The target was a glycosyltransferase family 9 protein from an unclassified Mesorhizobium.

Target sequence: MLARHHILPNAFVAVHAGASFAGRRWQPERFAEAIDRIAGETGLRVVLVGGPDENEATDRIVAAAKTPVVNLAGALRLETLLALLREARLFLGNESGPMHMAAAAGTPVVGLFGLTNPVRWAPVGVPSISLRPSMPCDCVGGDLCRRTDPSKACCVWRLEVDPVVEATLELLARTEVVLEAVV

Starting minibinder sequence: MLSKEAEEALKAVAKVLGLPEEAAEQIVEVFKNPENSELPKNFLSPEKFPSEEAKEFVYDIFGEIWKSFRAGR

Computed backbone of the complex, before any changes:
């Protein structure tokens, strides 16, 4: 799959902009801005992943992004998604199933959180940076966001693009593997 | 039927979530039944979770995987 798009292993960021709960979804246009800045700073390619129900969000990202993105949303089986995530340099996305699949694949994660408390619920077993808006959420309930109302301004929407780009660049630097010349 | 690679993927997610091997196998068995539109309610034994929030977390993760990626298209 990646070879058809001239994408090398460990040379792309996997991006997931979906989630089952509206309160966990960062705006697609902000993903697009972050993608453009990350690709411009790093030269990494960008691959969008997601289920078939997420086409509206991924279409908005493709429309807004200025860098070429490979859109694989709706095209991946579960095992293919895991194999792709194993080859990704980094995963950037909402708190969701694919985020934990990236952790299971051994891939560094930048996770975007709203109400859900990342101290308790961030991915484990990989280097990660979890971002949460500085403003407290006014939701009633526990530490896990299950909001479904897309019309209400959710706290994850308060995440600005700059911190997301900075976290991604920081995690890339923290996880850079410098191989000695073996030849 | 679920491929061997899909079973391994589900078990890998269960492992990073801290679930025991028995729970991982129960999850695989649920995914082998393609006719369900949603995860069965309480498909894992209740005593596998230290809290209701932990249960909701696991169900959110596998529920999303179930809905988004089980069909493969």
């Amino acid at each position: 799959m990646l070879a058809r798009h001239h994408i090398l292993p460990n040379a792309f960021v996997a991006v997931h902009a979906g989630a089952s709960f509206a309160g966990r979804r960062w705006q697609p246009e902000r993903f697009a801005e972050a993608i453009d800045r990350i690709a411009g700073e790093t030269g990494l390619r960008v691959v969008l992943v997601g289920g078939p129900d997420e086409n509206e969000a991924t279409d908005r990202i493709v429309a807004a992004a200025k860098t070429p993105v490979v859109n694989l949303a709706g095209a991946l089986r579960l095992e293919t998604l895991l194999a792709l995530l194993r080859e990704a340099r980094l995963f950037l996305g909402n708190e969701s199933g694919p985020m934990h699949m990236a952790a299971a694949a051994g891939t560094p994660v930048v996770g975007l959180f709203g109400l859900t408390n990342p101290v308790r619920w961030a991915p484990v077993g990989v280097p990660s940076i979890s971002l949460r808006p500085s403003m407290p959420c006014d939701c009633v309930g526990g530490d896990l966001c299950r909001r479904t109302d897309p019309s209400k301004a959710c706290c994850v929407w308060r995440l600005e693009v700059d911190p997301v780009v900075e976290a991604t660049l920081e995690l890339l630097a923290r996880t850079e593997v410098v191989l000695e010349a073996v030849v | 039927m679920l491929s061997k690679e899909a079973e391994e993927a589900l078990k890998a997610v269960a492992k990073v979530l801290g679930l025991p091997e028995e729970a991982a196998e129960q999850i695989v068995e649920v995914f082998k039944n393609p006719e369900n539109s949603e995860l069965p309610k309480n498909f894992l034994s209740p005593e596998k979770f230290p809290s209701e929030e932990a249960k909701e977390f696991v169900y959110d993760i596998f529920g999303e995987i179930w809905k988004s990626f089980r069909a493969g298209r």

All structures, and all judgments of whether binding rose, fell or held, were computed rather than measured.

Trial 1 combined Ala9Met in the binder's first helix with Phe69Leu in its third. Ala9 rested against the target's Leu82, and Phe69 sat among the target's Gly50, Leu78, Leu81 and Pro98. Predicted binding dropped, so the starting design remained the parent, the best design so far and the base for further mutations. The variant could not be placed reliably on the target. Leucine may have filled the nonpolar pocket less fully than the ring, though methionine could also have contributed.

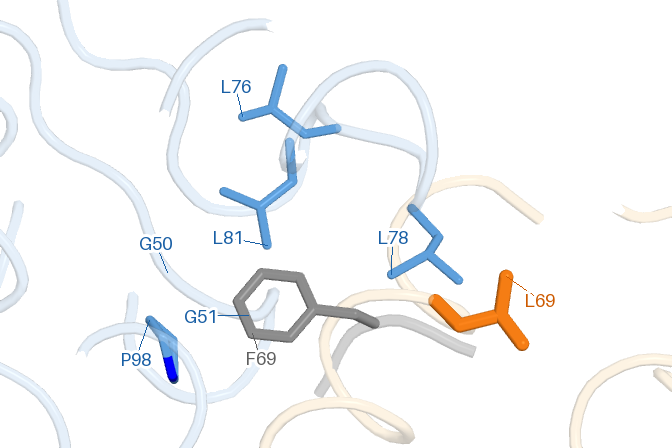
Phe69Leu near the target's Gly50, Leu78, Leu81 and Pro98, with the old side chain gray, the new one orange and target residues blue. Each close-up shows one of several predicted models, with close polar atoms joined by dashes; the text goes by what most predictions agree on, which may be fewer bonds.

Trial 2 paired Val13Phe in helix 1 with Gly72Gln in the binder's tail. Val13 lay against the target's Met101, while Gly72 only grazed its Arg77. This form was predicted to perform far worse than the parent and had no dependable bound structure. One possibility is that a phenyl ring was too large for the space valine occupied.

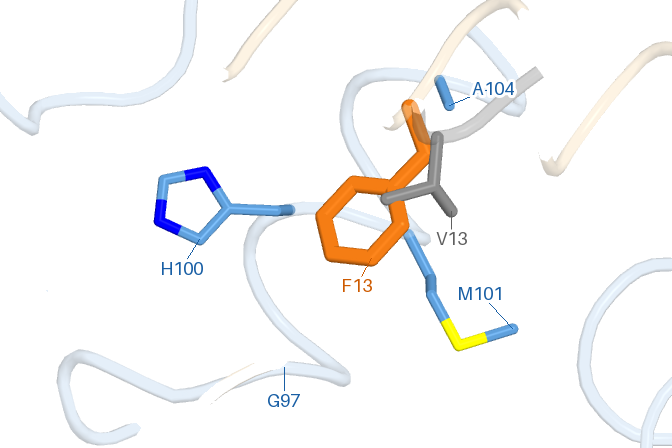
Val13Phe beside the target's His100, Met101 and Ala104.

Trial 3 changed two loop serines through Ser3Asn and Ser51Glu. Ser3 hydrogen-bonded to the target's Glu79, and Ser51 lay just within reach of its Arg120. Bearing both mutations, the binder was expected to bind much less strongly. Its placement was uncertain, so disruption of the Glu79 bond is only a guess at the cause.

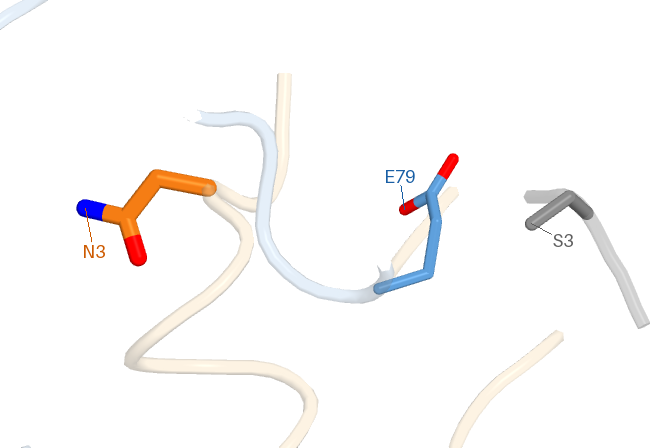
Ser3Asn near the target's Glu79, with the variant superimposed on the parent's pose.

Trial 4 made the single mutation Asp60Glu in helix 3, where the aspartate touched the target's Phe21 and formed salt bridges with its Arg24 and Arg146. The mutation was unfavorable for predicted binding, and no trustworthy complex emerged. Glutamate keeps the charge but adds a methylene group, which suggests that the two arginines needed the carboxylate at a particular distance.

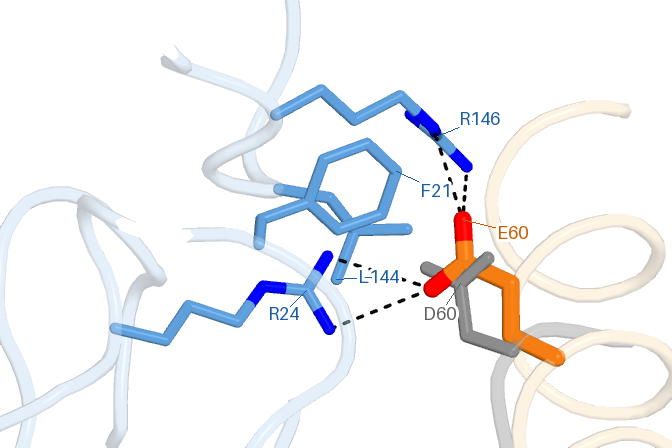
Asp60Glu with the target's Phe21, Arg24 and Arg146.

Trial 5 tested Asp60Glu again, together with Phe57Val one turn away. Asp60 bridged the same arginines, and Phe57 leaned on the target's His100, Trp121 and Leu144. The computed verdict was that binding worsened, again without a clear bound arrangement. Valine probably offered less surface, but Asp60Glu had been harmful alone, so the effect of valine remained unresolved.

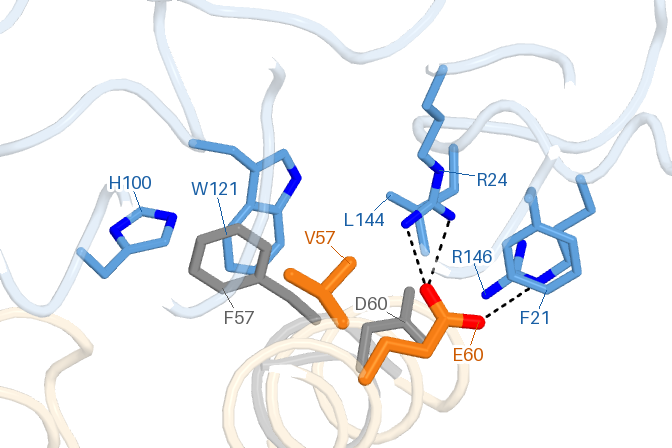
Asp60Glu and Phe57Val with the target's Arg24, His100, Trp121, Leu144 and Arg146.

Trial 6 introduced Val16Asn in helix 1, where valine contacted the target's Ala104. The variant's predicted affinity came out far ahead, and it became the parent. Asn16 lay against the target's Val124 and hydrogen-bonded to its backbone. An amide can satisfy an exposed backbone group as valine cannot, which probably explains the gain. Other contacts shifted too: the binder's Ala12 now met the target's Ala104, while the binder's Leu17 left the target's His100.

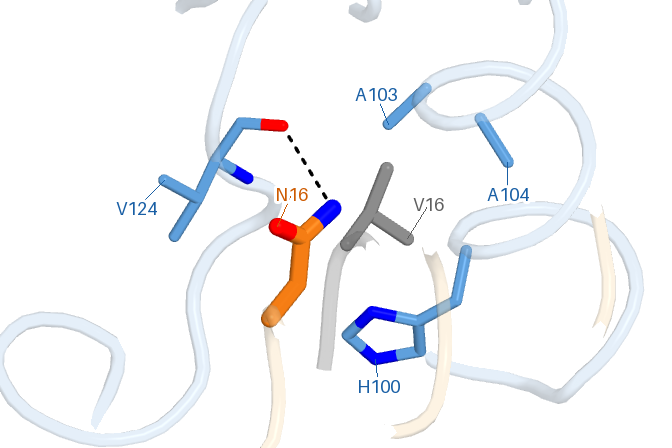
Val16Asn near the target's Ala104 and Val124.

Trial 7 joined Phe31Leu in helix 2 to Glu64Arg in helix 3. Phe31 brushed the target's Leu78, whereas Glu64 touched its Ser96 and hydrogen-bonded to its Ser20 side chain and the backbones of Ser20 and Gly97. Modelled binding fell sharply, leaving no reliable picture of the contacts. Arginine is longer, positive and a hydrogen-bond donor, so it plausibly mismatched a site that had held an acceptor.

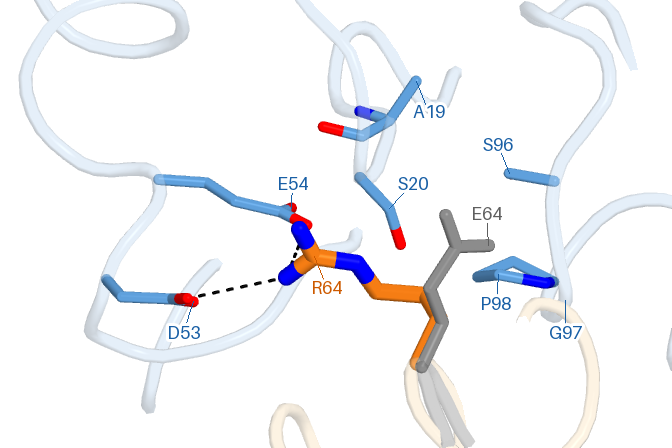
Glu64Arg among the target's Ser20, Glu54, Ser96 and Gly97.

Trial 8 combined Ala6Met in helix 1 with Phe69Tyr. Ala6 touched the target's Leu78 and Glu79, and Phe69 filled the target pocket lined by Gly50, Leu76, Arg77, Leu78, Leu81 and Pro98. This form was predicted to perform worse than the parent. Met6 additionally reached the target's Leu82, but Tyr69 kept only the contact with Leu78. The added hydroxyl may have been hard to bury from this position, displacing the ring.

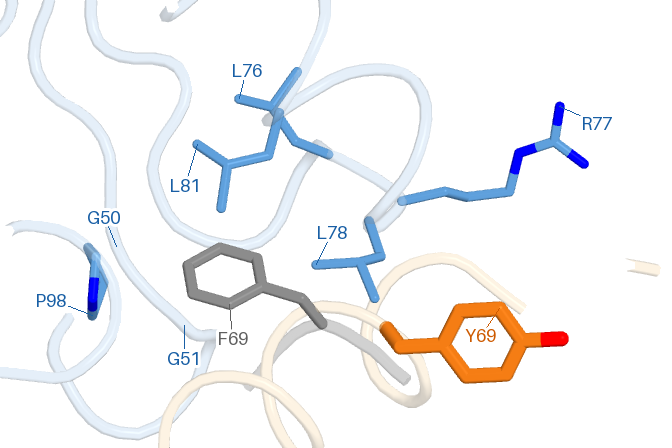
Phe69Tyr with the target's Gly50, Leu76, Leu78, Leu81 and Pro98.

Trial 9 brought together Ser3Lys and Phe69Gln. The backbone of Ser3 hydrogen-bonded to the target's Glu79, and Phe69 occupied the same leucine-rich pocket. With these substitutions, the binder was expected to bind far more weakly, and its position could not be established. A polar amide was probably a poor replacement for a buried ring, although the lysine's share was not separated.

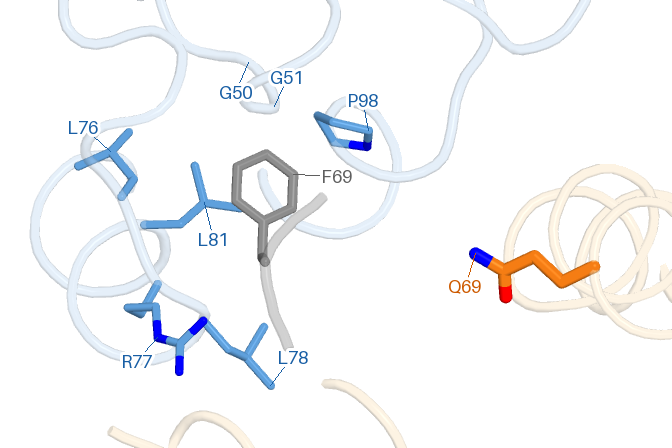
Phe69Gln, overlaid on the parent's pose, near the target's Leu76, Leu78, Leu81 and Pro98.

Trial 10 placed Glu53Ser and Ile65Tyr in helix 3. Glu53 hydrogen-bonded to the backbone of the target's Asp143, close to that residue's negative charge, and Ile65 lay on the target's Gly97 and Met101. The pair was strongly unfavorable for predicted binding. Ser53 hydrogen-bonded to Asp143, while Tyr65 added contact with the target's Leu78 and a bond to the Gly97 backbone. These local contacts did not explain the loss. Binder residues 3, 6 and 12 all lost contacts, so the bulky tyrosine may have dislodged helix 1.

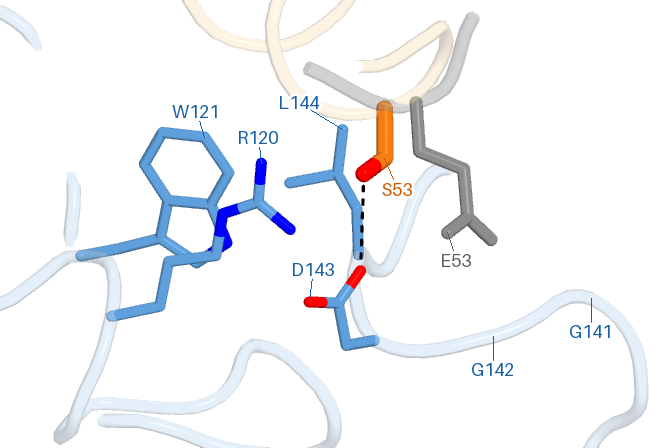
Glu53Ser near the target's Arg120, Asp143 and Leu144.

Trial 11 combined Glu64His with Phe69Gln, altering both the carboxylate bonded to the target's Ser20 and Gly97 and the ring in the leucine-rich pocket. By computation, binding worsened greatly. His64 kept a bond to the Gly97 backbone and gained one to the target's Glu54, but gave up Ser20. Gln69 touched only the target's Leu78. The new histidine contacts apparently could not offset the lost bonds and the vacated pocket.

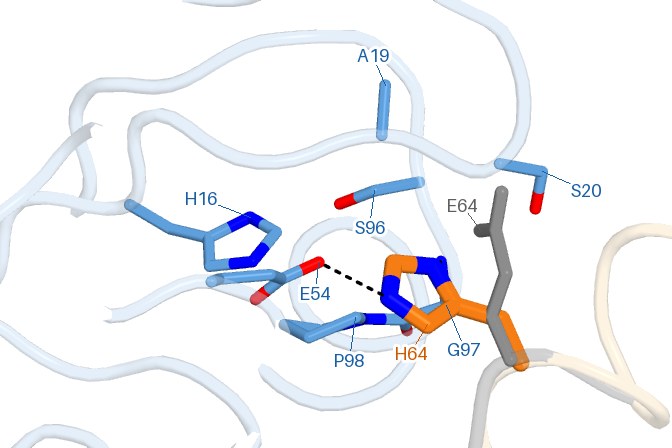
Glu64His among the target's Ala19, Ser20, Glu54 and Gly97.

Trial 12 made Glu5Pro near the start of helix 1, where the glutamate formed a salt bridge with the target's Arg86. Predicted affinity came out far behind the parent's. Pro5 only skimmed the target's Leu82 and Arg86, and farther along the helix the binder's Asn16 lost its bond to the target's Val124. Proline has neither a charge nor a backbone amide hydrogen, so it may have shifted the helix as well as removing the salt bridge.

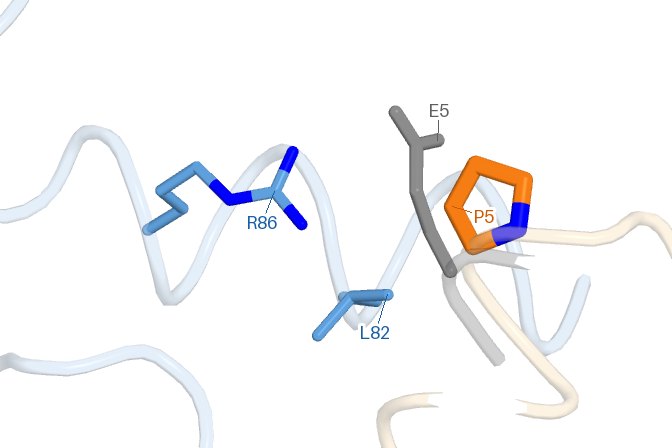
Glu5Pro beside the target's Leu82 and Arg86.

Trial 13 paired Phe57His with Ser68Tyr, both in helix 3. Phe57 rested on the target's His100, Trp121 and Leu144, while Ser68 made only glancing contact with its Gly51, Pro52, Glu54 and Leu76. Predicted binding rose, and both mutations joined Asn16 in the new parent.

His57 hydrogen-bonded to the target's Glu95 and stayed against Trp121 and Leu144. Tyr68 settled among the target's Leu76, Leu78, Leu81 and Pro98 and bonded to the backbones of its Gly50 and Gly51, taking over part of the binder's Phe69 site. Unlike tyrosine at 69, it seemed able to bury its ring and satisfy its hydroxyl at once. Neither mutation was tested alone, so the credit belonged to the pair.

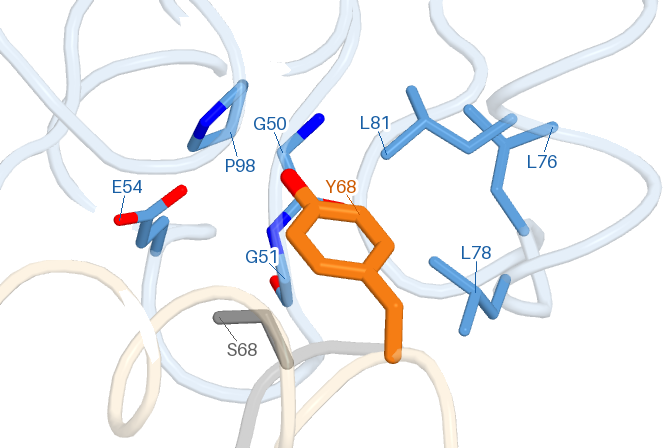
Ser68Tyr with the target's Gly50, Gly51, Leu76, Leu78, Leu81 and Pro98.

Trial 14 combined Ala6Leu in helix 1 with Ile61Tyr in helix 3. Ala6 touched the target's Glu79, and Ile61 lay over its Ser96, Gly97 and His100. This form was predicted to perform better than the parent, and both mutations were carried forward. Leu6 spread across the target's Leu78, Glu79 and Leu82. Tyr61 kept the isoleucine's contacts, reached the target's Trp121 and hydrogen-bonded to its Glu95, while the binder's His57 gained a bond to the target's Asp143. Fuller packing and added polar pairing could each have helped.

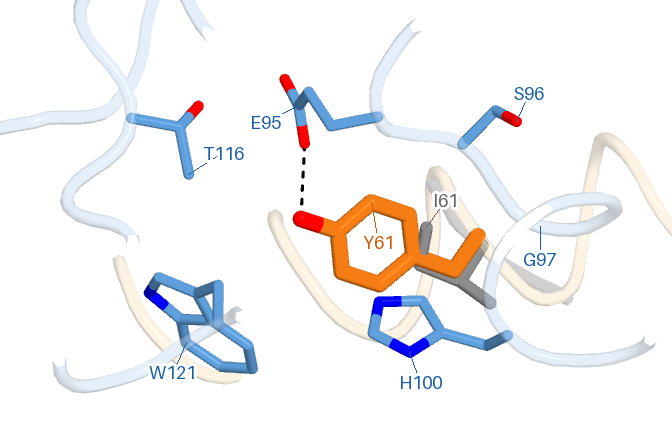
Ile61Tyr among the target's Glu95, Ser96, Gly97, His100 and Trp121.

Trial 15 introduced Val13Asn and Glu64Val. Val13 sat against the target's His100 and Met101, and Glu64 held its bonds to the target's Ser20 and Gly97. Carrying this pair, the binder was expected to bind much less tightly. Asn13 retained only His100, and Val64 touched the target's Ser20 and Pro98 without hydrogen bonding. Each change plausibly mismatched its surroundings, putting an amide at a nonpolar contact and a hydrocarbon in a polar site.

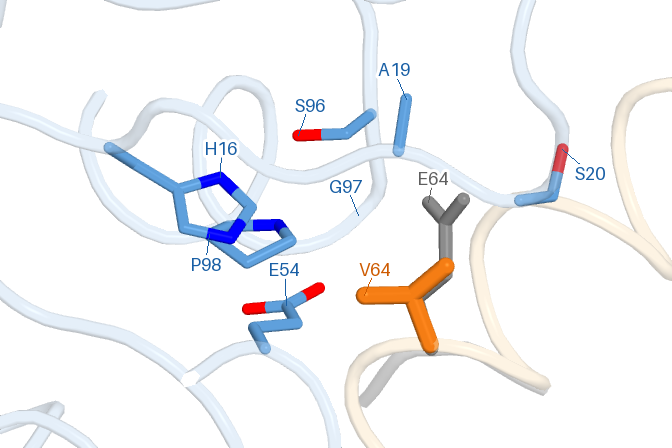
Glu64Val near the target's Ser20, Ser96, Gly97 and Pro98.

Trial 16 tested His57Trp. The histidine contacted the target's Thr116, Trp121 and Leu144 and bonded to both the side chain and backbone of its Asp143. The mutation was roughly neutral for predicted binding, and the parent kept histidine. Trp57 preserved the first three contacts and hydrogen-bonded to Thr116 in place of Asp143. The site apparently accommodated either ring, with gains and losses about cancelling.

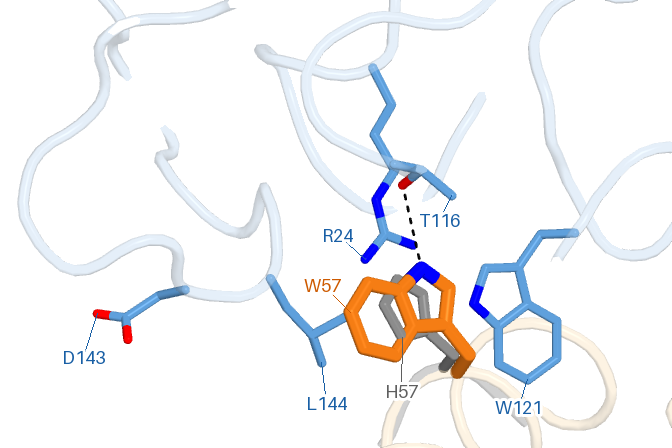
His57Trp with the target's Thr116, Trp121, Asp143 and Leu144.

Trial 17 made two loop mutations, Glu38Pro and Pro50Glu, at binder positions with no lasting target contact. Computed binding held about steady, and neither was kept. Pro38 still made no consistent contact, while Glu50 formed a salt bridge with the target's Arg120. A bridge at the edge of an interface competes with water, which may be why it brought no evident benefit.

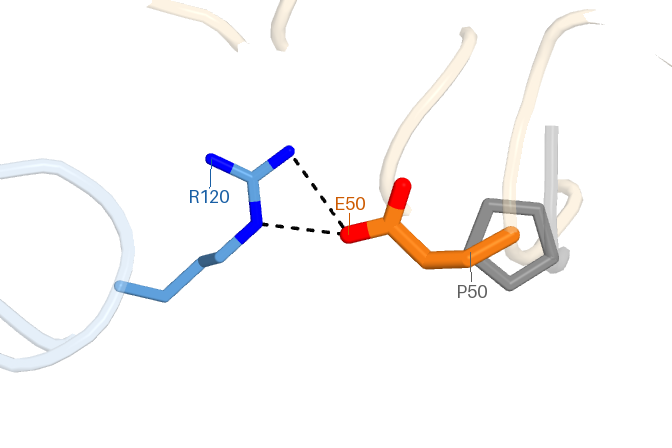
Pro50Glu beside the target's Arg120.

The best design overall came from trial 14 and carried Ala6Leu, Val16Asn, Phe57His, Ile61Tyr and Ser68Tyr. It was predicted to bind far better than the starting design, with a confidently modelled interface.

Final sequence: MLSKELEEALKAVAKNLGLPEEAAEQIVEVFKNPENSELPKNFLSPEKFPSEEAKEHVYDYFGEIWKYFRAGR

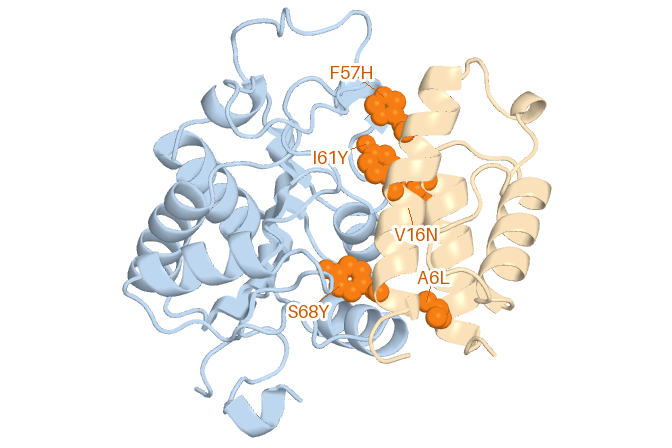
The whole final complex, with the target pale blue, the binder pale orange and side chains that differ from the start as orange spheres.

The predictions favored a binder that gripped this target with helices 1 and 3. On helix 3, they favored aromatic side chains that also hydrogen-bond: Tyr68 in the target's leucine-rich pocket, Tyr61 at its Glu95, and histidine or tryptophan at 57 beside its Trp121. The best design also retained Asp60 for the target's Arg24 and Arg146, Glu64 for its Ser20 and Gly97, and nonpolar Ile65 and Phe69 against its Leu78. On helix 1, Asn16 at the target's Val124 backbone gave the clearest single gain, accompanied by Glu5, a leucine at 6 and a compact valine at 13.

Single mutations argued against lengthening the binder's Asp60 or placing proline at 5. With less certainty, because they came in pairs, the predictions also disfavored replacing Ser3, Glu64 or Phe69, making position 13 bulky or polar, and putting tyrosine at 65. An extra salt bridge from a peripheral loop offered no apparent advantage.